# Side chains at the interface of a minibinder and a Hoeflea PAS domain protein

The starting design was a helical minibinder of 69 residues, and its target was a PAS domain-containing protein from Hoeflea, possibly represented here by a single domain.

Target sequence: MTTHIAPSDFLLPARVHSRIDAFYALWRENCRGGLPEAAQFNLTLLSSTYPLLARIGMDAAGKTLMWRDVAHAGHWPFKTPVKGRPVLQSVPVASIKRVVAAFQQTLSSGIPDYYEATSWSNDGQTVSMARIAVPVSGKSGRELLAYWEVL

Starting binder sequence: MTGYTYWLLAYIFARQKGDIKLADKIMEKFDEIDLDKELSFEEFQKAMSKLIDNFSDFTLESFEKHVNQ

Predicted structure:
Amino acid sequence: MTTHIAPSDFLLPARVHSRIDAFYALWRENCRGGLPEAAQFNLTLLSSTYPLLARIGMDAAGKTLMWRDVAHAGHWPFKTPVKGRPVLQSVPVASIKRVVAAFQQTLSSGIPDYYEATSWSNDGQTVSMARIAVPVSGKSGRELLAYWEVL
Amino acid sequence: MTGYTYWLLAYIFARQKGDIKLADKIMEKFDEIDLDKELSFEEFQKAMSKLIDNFSDFTLESFEKHVNQ
């Protein structure tokens, strides 16, 4: 039961976007010796600062990543997440393997994940994005919060 | 490989082809079968051949190369 997962086992790179750094710090402040409860993060309230924020969990069978909650955002650089739909349907095909591996690793290990890439947006322009995924405790098991920043 | 791994690669394959109907059918597999169970490529190939023509022409190596490019 007691897996010793400490935030200190994960470090953000030294040079990240200030909002990524701030979001990670907010999550750290809520850890208090364990994973924070998902309910401590009101995505509606957070969306004014972190517009590309979502909560992700597994379906009842434990097999499919699902959008559990989505912050209000004016423009997602990939197919707009829809609460209650599979995460994979929003992910650009070239990114599917990487995104699935990262989210499954965070859900299984409780260790955050950070990734930067330049990729194509839905409108055909290149976009550079950062993503931070942090674990939280949900009512039905571990979940994660994912925040994207267009760089 | 596990069933999950094969069916995830199959989903990517369908998405790369732009075949929305196939992608949706494959997504249903995530809900229907024991994805943690090991599956041979031959078993996976047999199942995929029921969903799309000419899949029998792939080997595991050529399928992975096709999907990963």
């Amino acid at each position: 039961m007691t897996t010793h997962i400490a935030p200190s086992d994960f470090l953000l790179p030294a040079r990240v976007h200030s909002r990524i750094d701030a979001f990670y710090a907010l999550w750290r402040e809520n850890c208090r010796g364990g994973l924070p409860e998902a309910a401590q993060f009101n995505l509606t309230l957070l969306s004014s600062t972190y517009p590309l924020l979502a909560r992700i969990g597994m379906d009842a069978a434990g097999k499919t990543l699902m959008w559990r909650d989505v912050a209000h955002a004016g423009h997602w650089p990939f197919k707009t997440p829809v609460k209650g739909r599979p995460v994979l349907q929003s992910v650009p095909v070239a990114s599917i393997k990487r995104v699935v591996a990262a989210f499954q690793q965070t859900l299984s290990s409780g260790i955050p994940d950070y990734y930067e890439a330049t990729s194509w947006s839905n409108d055909g322009q290149t976009v550079s994005m950062a993503r931070i995924a942090v674990p939280v405790s949900g009512k039905s098991g571990r979940e994660l919060l994912a925040y994207w920043e267009v760089l | 490989m596990t069933g999950y791994t094969y069916w995830l690669l199959a989903y990517i394959f369908a998405r790369q082809k732009g075949d929305i109907k196939l992608a949706d059918k494959i997504m249903e597999k995530f809900d229907e079968i024991d994805l943690d169970k090991e599956l041979s490529f031959e078993e996976f190939q047999k199942a995929m051949s029921k969903l799309i023509d000419n899949f029998s022409d792939f080997t595991l190596e050529s399928f992975e190369k096709h999907v990963n490019q």

All structures and changes in binding were predicted, and none was measured.

The binder sat against a mostly helical site, with helix 1 making most of the contacts. Its Y4 hydrogen-bonded to target Q104, Y11 lay against target L88 and I96, and I12 met target I96 and K97. Binder R15 rested on target V93 and hydrogen-bonded to the target backbone at L88 and V91.

In helix 2, binder M27 touched target L88, and D31 sat near the like charge of target D59. Binder D36, in a loop, formed a salt bridge with target K63, while N68 in helix 4 hydrogen-bonded to target K97. Each candidate carried binder mutations made on the running best, initially this design.

## 1. L8V and L9W

The L8V/L9W form of the binder was predicted to grip the target less tightly. Both helix 1 leucines had made only glancing contacts, L8 with target L88, I96 and V100, and L9 with target K97. The candidate could not be placed reliably on the target. Valine suits helices less well than leucine, and tryptophan needs more room, so either could have contributed.

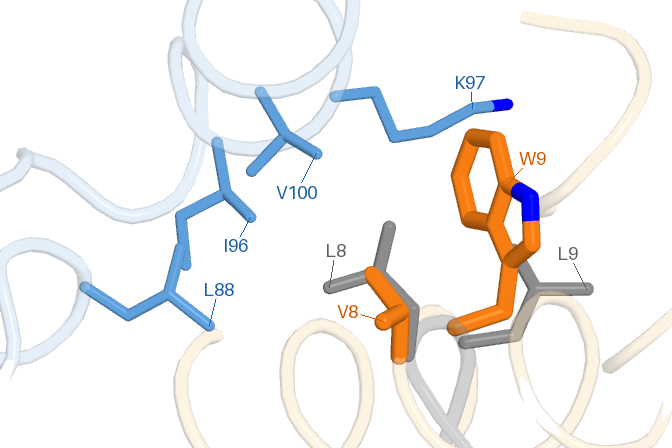
L8V and L9W are laid onto the earlier pose near target L88, I96, K97 and V100, with old side chains gray, new ones orange and target residues blue. These views use one predicted model apiece and draw its polar contacts as dashes; some don't hold up in repeat predictions, and the text doesn't count them.

## 2. Y4W and K37E

When Y4W and K37E were modelled, the candidate came out behind the running best. Binder Y4 had hydrogen-bonded to target Q104, whereas the loop residue K37 had no lasting partner. No dependable pose emerged. Losing the tyrosine hydroxyl was a plausible cost, although the charge reversal might also have mattered.

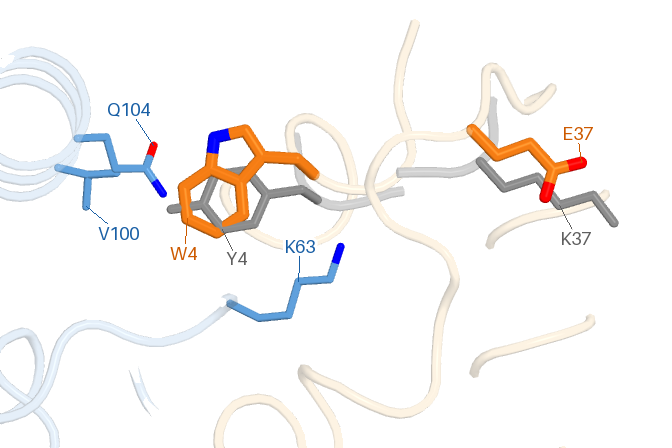
Y4W and K37E are shown with target K63, V100 and Q104.

## 3. Y11F and F30L

With Y11F and F30L, predicted binding suffered. Binder Y11 had lain against target L88 and I96, while F30 in helix 2 only brushed target K63 and T64. The mutations removed a hydroxyl and an aromatic ring, respectively. The resulting pose was uncertain, and neither loss could be singled out.

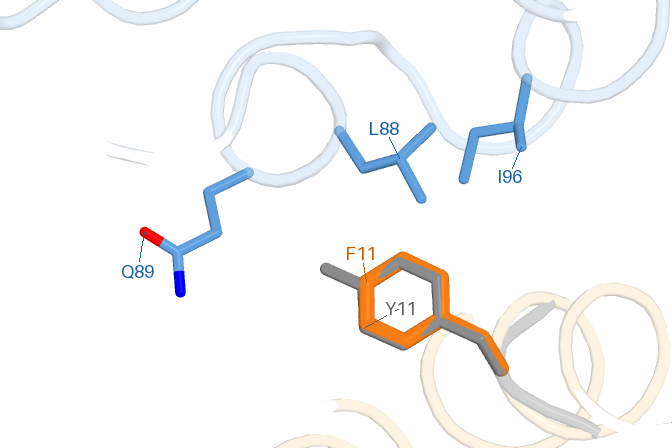
Y11F is overlaid on the earlier pose beside target L88, Q89 and I96.

## 4. L9Y and E32G

In silico, the L9Y/E32G variant's affinity improved greatly, and it became the running best. Where L9 had grazed target K97, tyrosine settled against it. Position 32 in helix 2 made no stable contact before or after. Elsewhere, binder Q16 gained contact with target V93 and binder F30 with target K63, and a hydrogen bond from the H66 backbone to target K97 replaced the one from N68.

An aromatic ring offers a broad face to the hydrocarbon stem of lysine. That made L9Y the likelier contributor, though the two mutations came together.

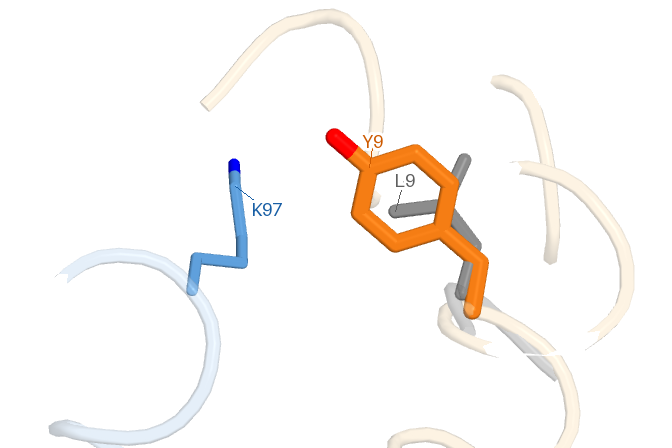
L9Y is shown beside target K97.

## 5. R15I

When R15I was introduced, the computed verdict for binding was severe impairment. From helix 1, arginine had covered target V93 and hydrogen-bonded to the target backbone at L88 and V91. With isoleucine, no convincing pose remained. Arginine can reach backbone carbonyls and donate hydrogen bonds to them, which a short hydrocarbon side chain cannot do, so the mutation probably removed an anchor.

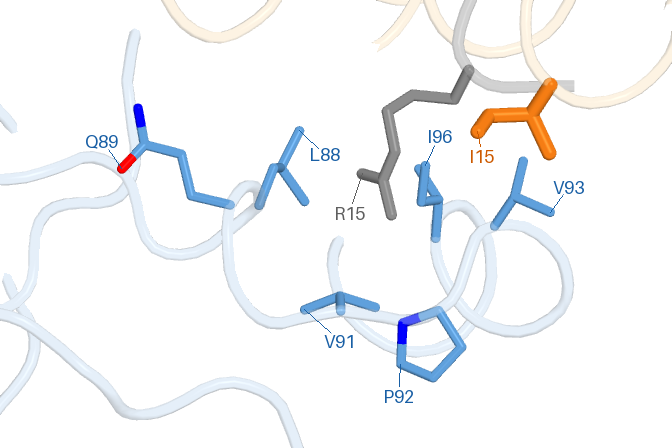
R15I is shown with target L88, V91, V93 and their neighbors.

## 6. E28R and L35A

Taken as a pair, E28R and L35A appeared roughly binding-neutral in the prediction, and they were not kept. Position 28 in helix 2 had no regular target partner with either charge. In the loop, alanine still met target K63 as L35 had, suggesting that a small side chain sufficed there. Binder Q16 lost its contact with target V93 at no evident cost.

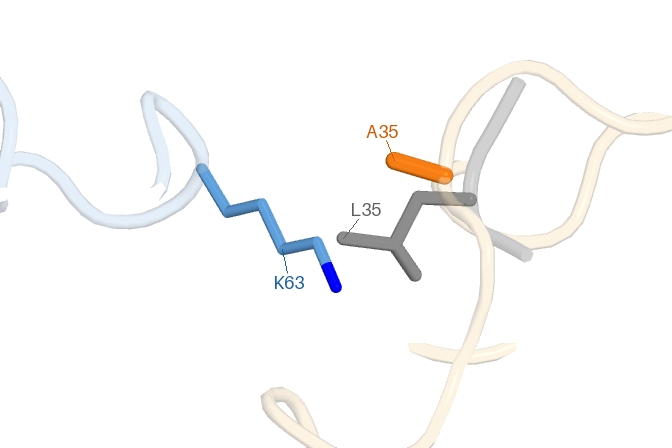
L35A is shown beside target K63.

## 7. Y9L and L35A

The Y9L/L35A form was predicted to hold the target less tightly than the running best. Leucine at position 9 again only skimmed target K97, while A35 kept the contact with target K63. Binder Q16 lost target V93, and the H66 backbone lost its bond to target K97. Since L35A had been tolerated in candidate 6, the missing tyrosine was the more probable cause.

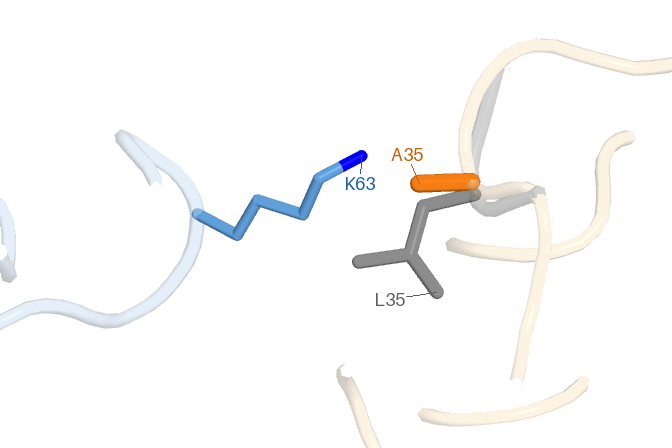
The L35A mutation of this candidate is drawn with target K63.

## 8. H66V

When H66V was modelled, it came out ahead of the running best and was carried forward. This helix 4 residue hydrogen-bonded to target K97 through its own backbone, so the bond survived the change of side chain. Binder Q16 lost its contact with target V93. The gain belonged to H66V alone, but the contacts did not explain it.

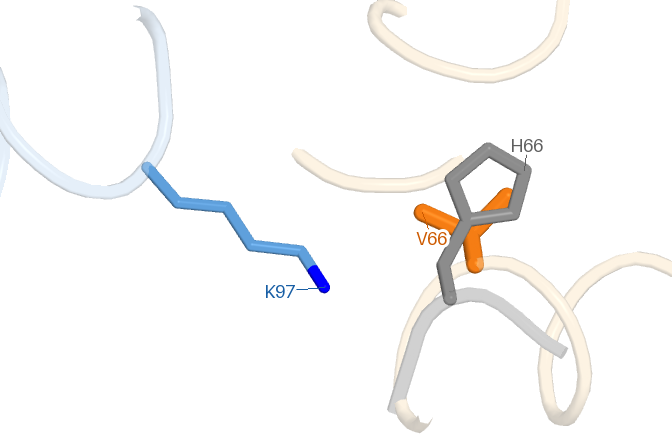
H66V is shown beside target K97.

## 9. R15F and F30W

With R15F and F30W, predicted binding suffered badly. Binder R15 had bonded to the target backbone at L88 and V91, and F30 had leaned on target K63. The candidate had no trustworthy pose. Like isoleucine, phenylalanine lacks side-chain hydrogen-bond donors, so the result agreed with candidate 5, though extra bulk at position 30 could have added to the loss.

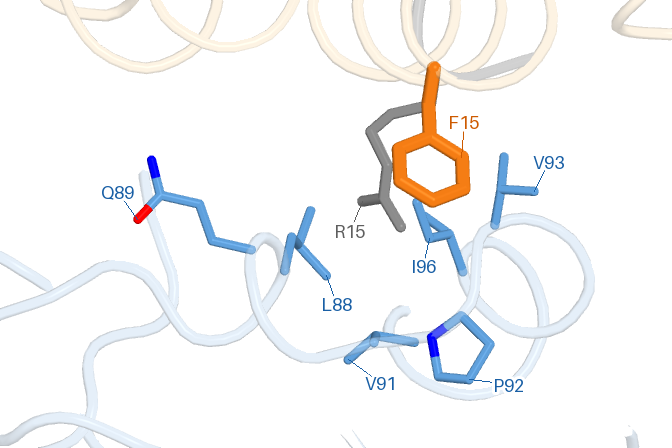
R15F is overlaid on the earlier pose near target L88, V91, V93 and their neighbors.

## 10. M27F and L35Y

In silico, the M27F/L35Y variant's affinity declined sharply relative to the running best. In helix 2, M27 had fitted against target P86 and L88. Phenylalanine kept both and added target T64, while tyrosine at position 35 still met target K63. These contacts did not account for the decline, although rigid rings may have fitted less comfortably than the more flexible chains they replaced.

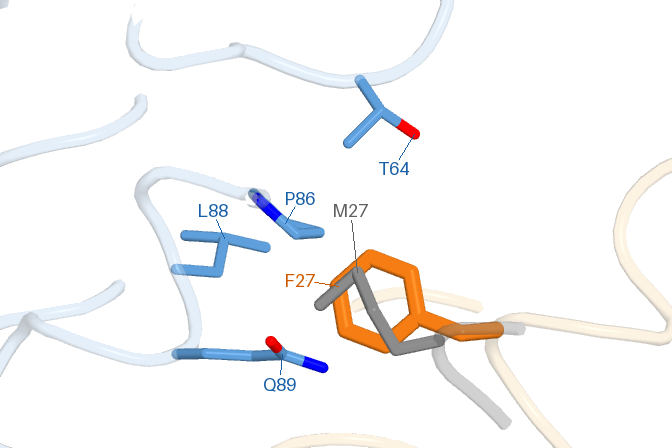
M27F is shown with target T64, P86, L88 and Q89.

## 11. G3A and M27F

When G3A and M27F were introduced, the predicted effect on binding was impairment. Position 3 in helix 1 had no persistent target contact as either residue. This time F27 touched target T64 and P86 but lost L88, which methionine had reached. Two setbacks sharing M27F suggested that methionine suited this patch better, although neither candidate isolated it.

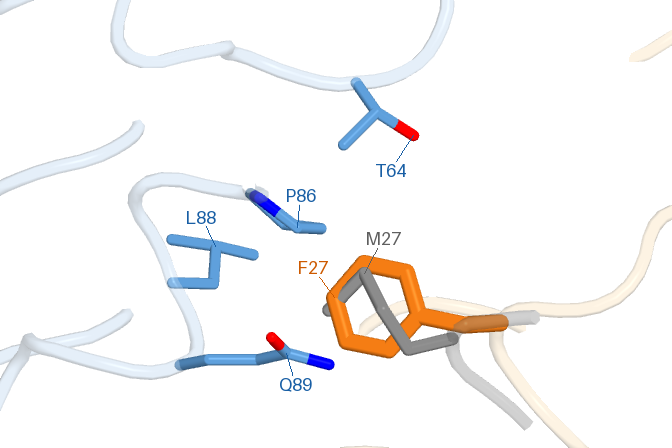
The M27F mutation of this candidate is drawn with target T64, P86, L88 and Q89.

## 12. Y11W and R15I

Taken together, Y11W and R15I appeared to disfavor modelled binding strongly. In the running best, binder Y11 lay against target L88 and I96 and, like R15, hydrogen-bonded to the L88 backbone. The candidate's position on the target was unresolved. Because R15I alone had already been very costly, the result said little about tryptophan.

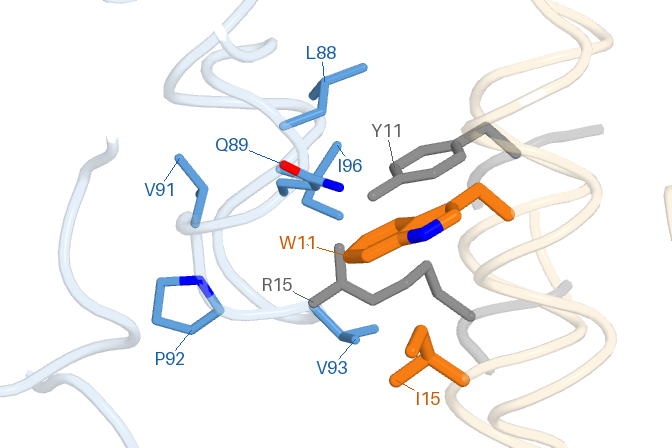
Y11W and R15I are shown with target L88, V91, V93, I96 and their neighbors.

## 13. Y9S and Y11Q

The Y9S/Y11Q form was predicted to grip the target far less tightly. It removed two helix 1 rings, one from beside target K97 and the other from target L88 and I96, and no reliable pose was found. Serine and glutamine can form hydrogen bonds, but they probably supplied too little nonpolar surface. Their separate effects were unknown.

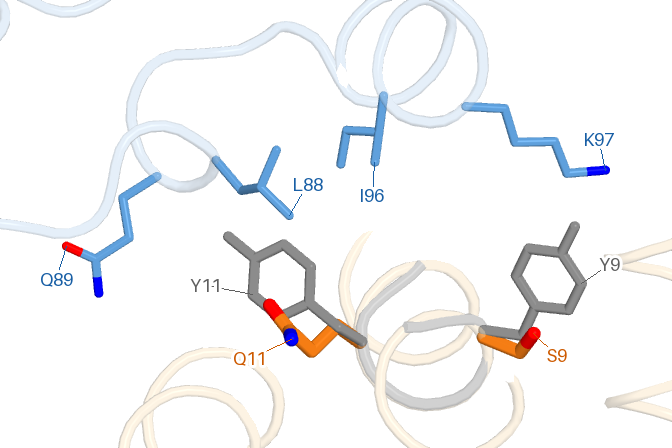
Y9S and Y11Q are laid onto the earlier pose near target L88, Q89, I96 and K97.

## 14. Y11N

When Y11N was modelled, it came out far behind the running best, showing that position 11 mattered by itself. Tyrosine had combined a bond to the target L88 backbone with nonpolar contact on target L88 and I96, whereas the asparagine variant could not be placed with confidence. The small amide was probably too short and too polar to stand in for the ring.

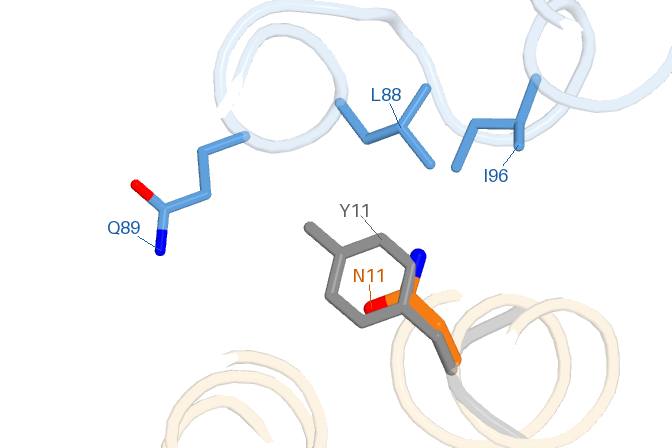
Y11N is overlaid on the earlier pose beside target L88, Q89 and I96.

## 15. F30S and V67K

With F30S and V67K, predicted binding improved, and both entered the running best. Serine gave up the contact between F30 and target K63 and only grazed target T64. In helix 4, V67 had scarcely reached target K97, whereas K67 hydrogen-bonded to it through the binder backbone. Since the bond came from the main chain, a local shift in geometry may have helped, but neither mutation could take sole credit.

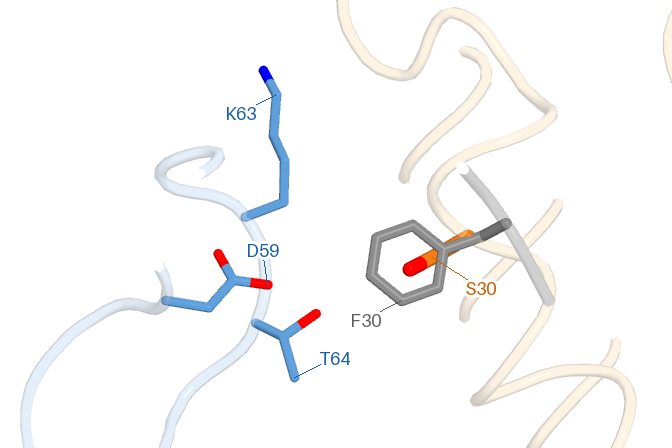
F30S is shown with target D59, K63 and T64.

## 16. S30E and K67M

In silico, the S30E/K67M variant's affinity declined relative to the running best. Glutamate lost the faint contact of S30 with target T64, while M67 kept the backbone bond to target K97. Repulsion from target D59 or removal of the binder's lysine charge might have contributed, but the contacts left the cause open.

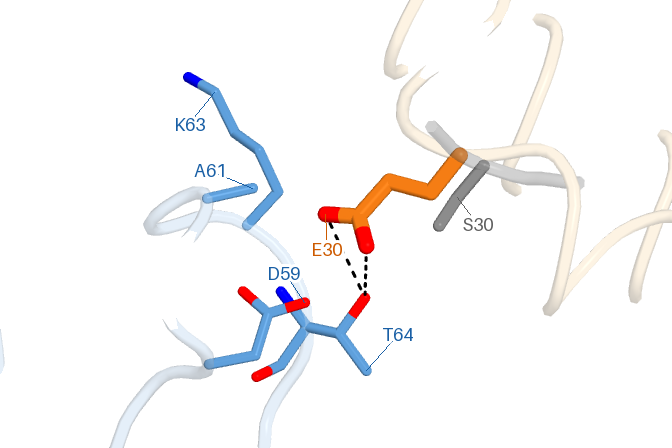
S30E is shown with target D59, A61, K63 and T64.

## The best design and what the target wants

Candidate 15 was the best overall, with far better predicted binding than the start. It carried L9Y, F30S, E32G, H66V and V67K.

Final binder sequence: MTGYTYWLYAYIFARQKGDIKLADKIMEKSDGIDLDKELSFEEFQKAMSKLIDNFSDFTLESFEKVKNQ

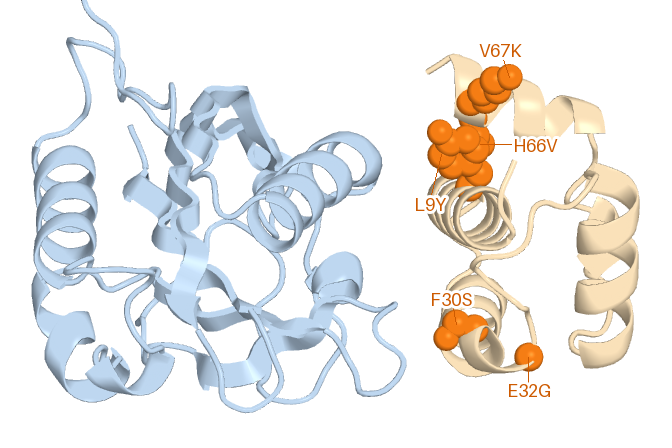
The final complex is shown with the target pale blue, the binder pale orange and the side chains that differ from the start as orange spheres.

The predictions favored an interface carried by binder helix 1. The clearest preferences were arginine at 15, bonding to the target backbone at L88 and V91, and tyrosine at 11, covering target L88 and I96. Paired mutations also supported tyrosine at 9 against target K97 and, less firmly, tyrosine at 4 bonding to target Q104. Binder L8 and I12 completed the nonpolar face against target V100, I96 and K97.

Around that helix, the favored binder had a flexible methionine at 27 against target P86 and L88, a modest aliphatic residue at 35 beside target K63, and serine at 30. Its V66 and K67 held target K97 through their backbones.

The predictions argued most strongly against a nonpolar replacement for binder R15 or a small polar one for Y11. More tentatively, they disfavored aromatic rings at 27 and 35 and a negative charge at 30.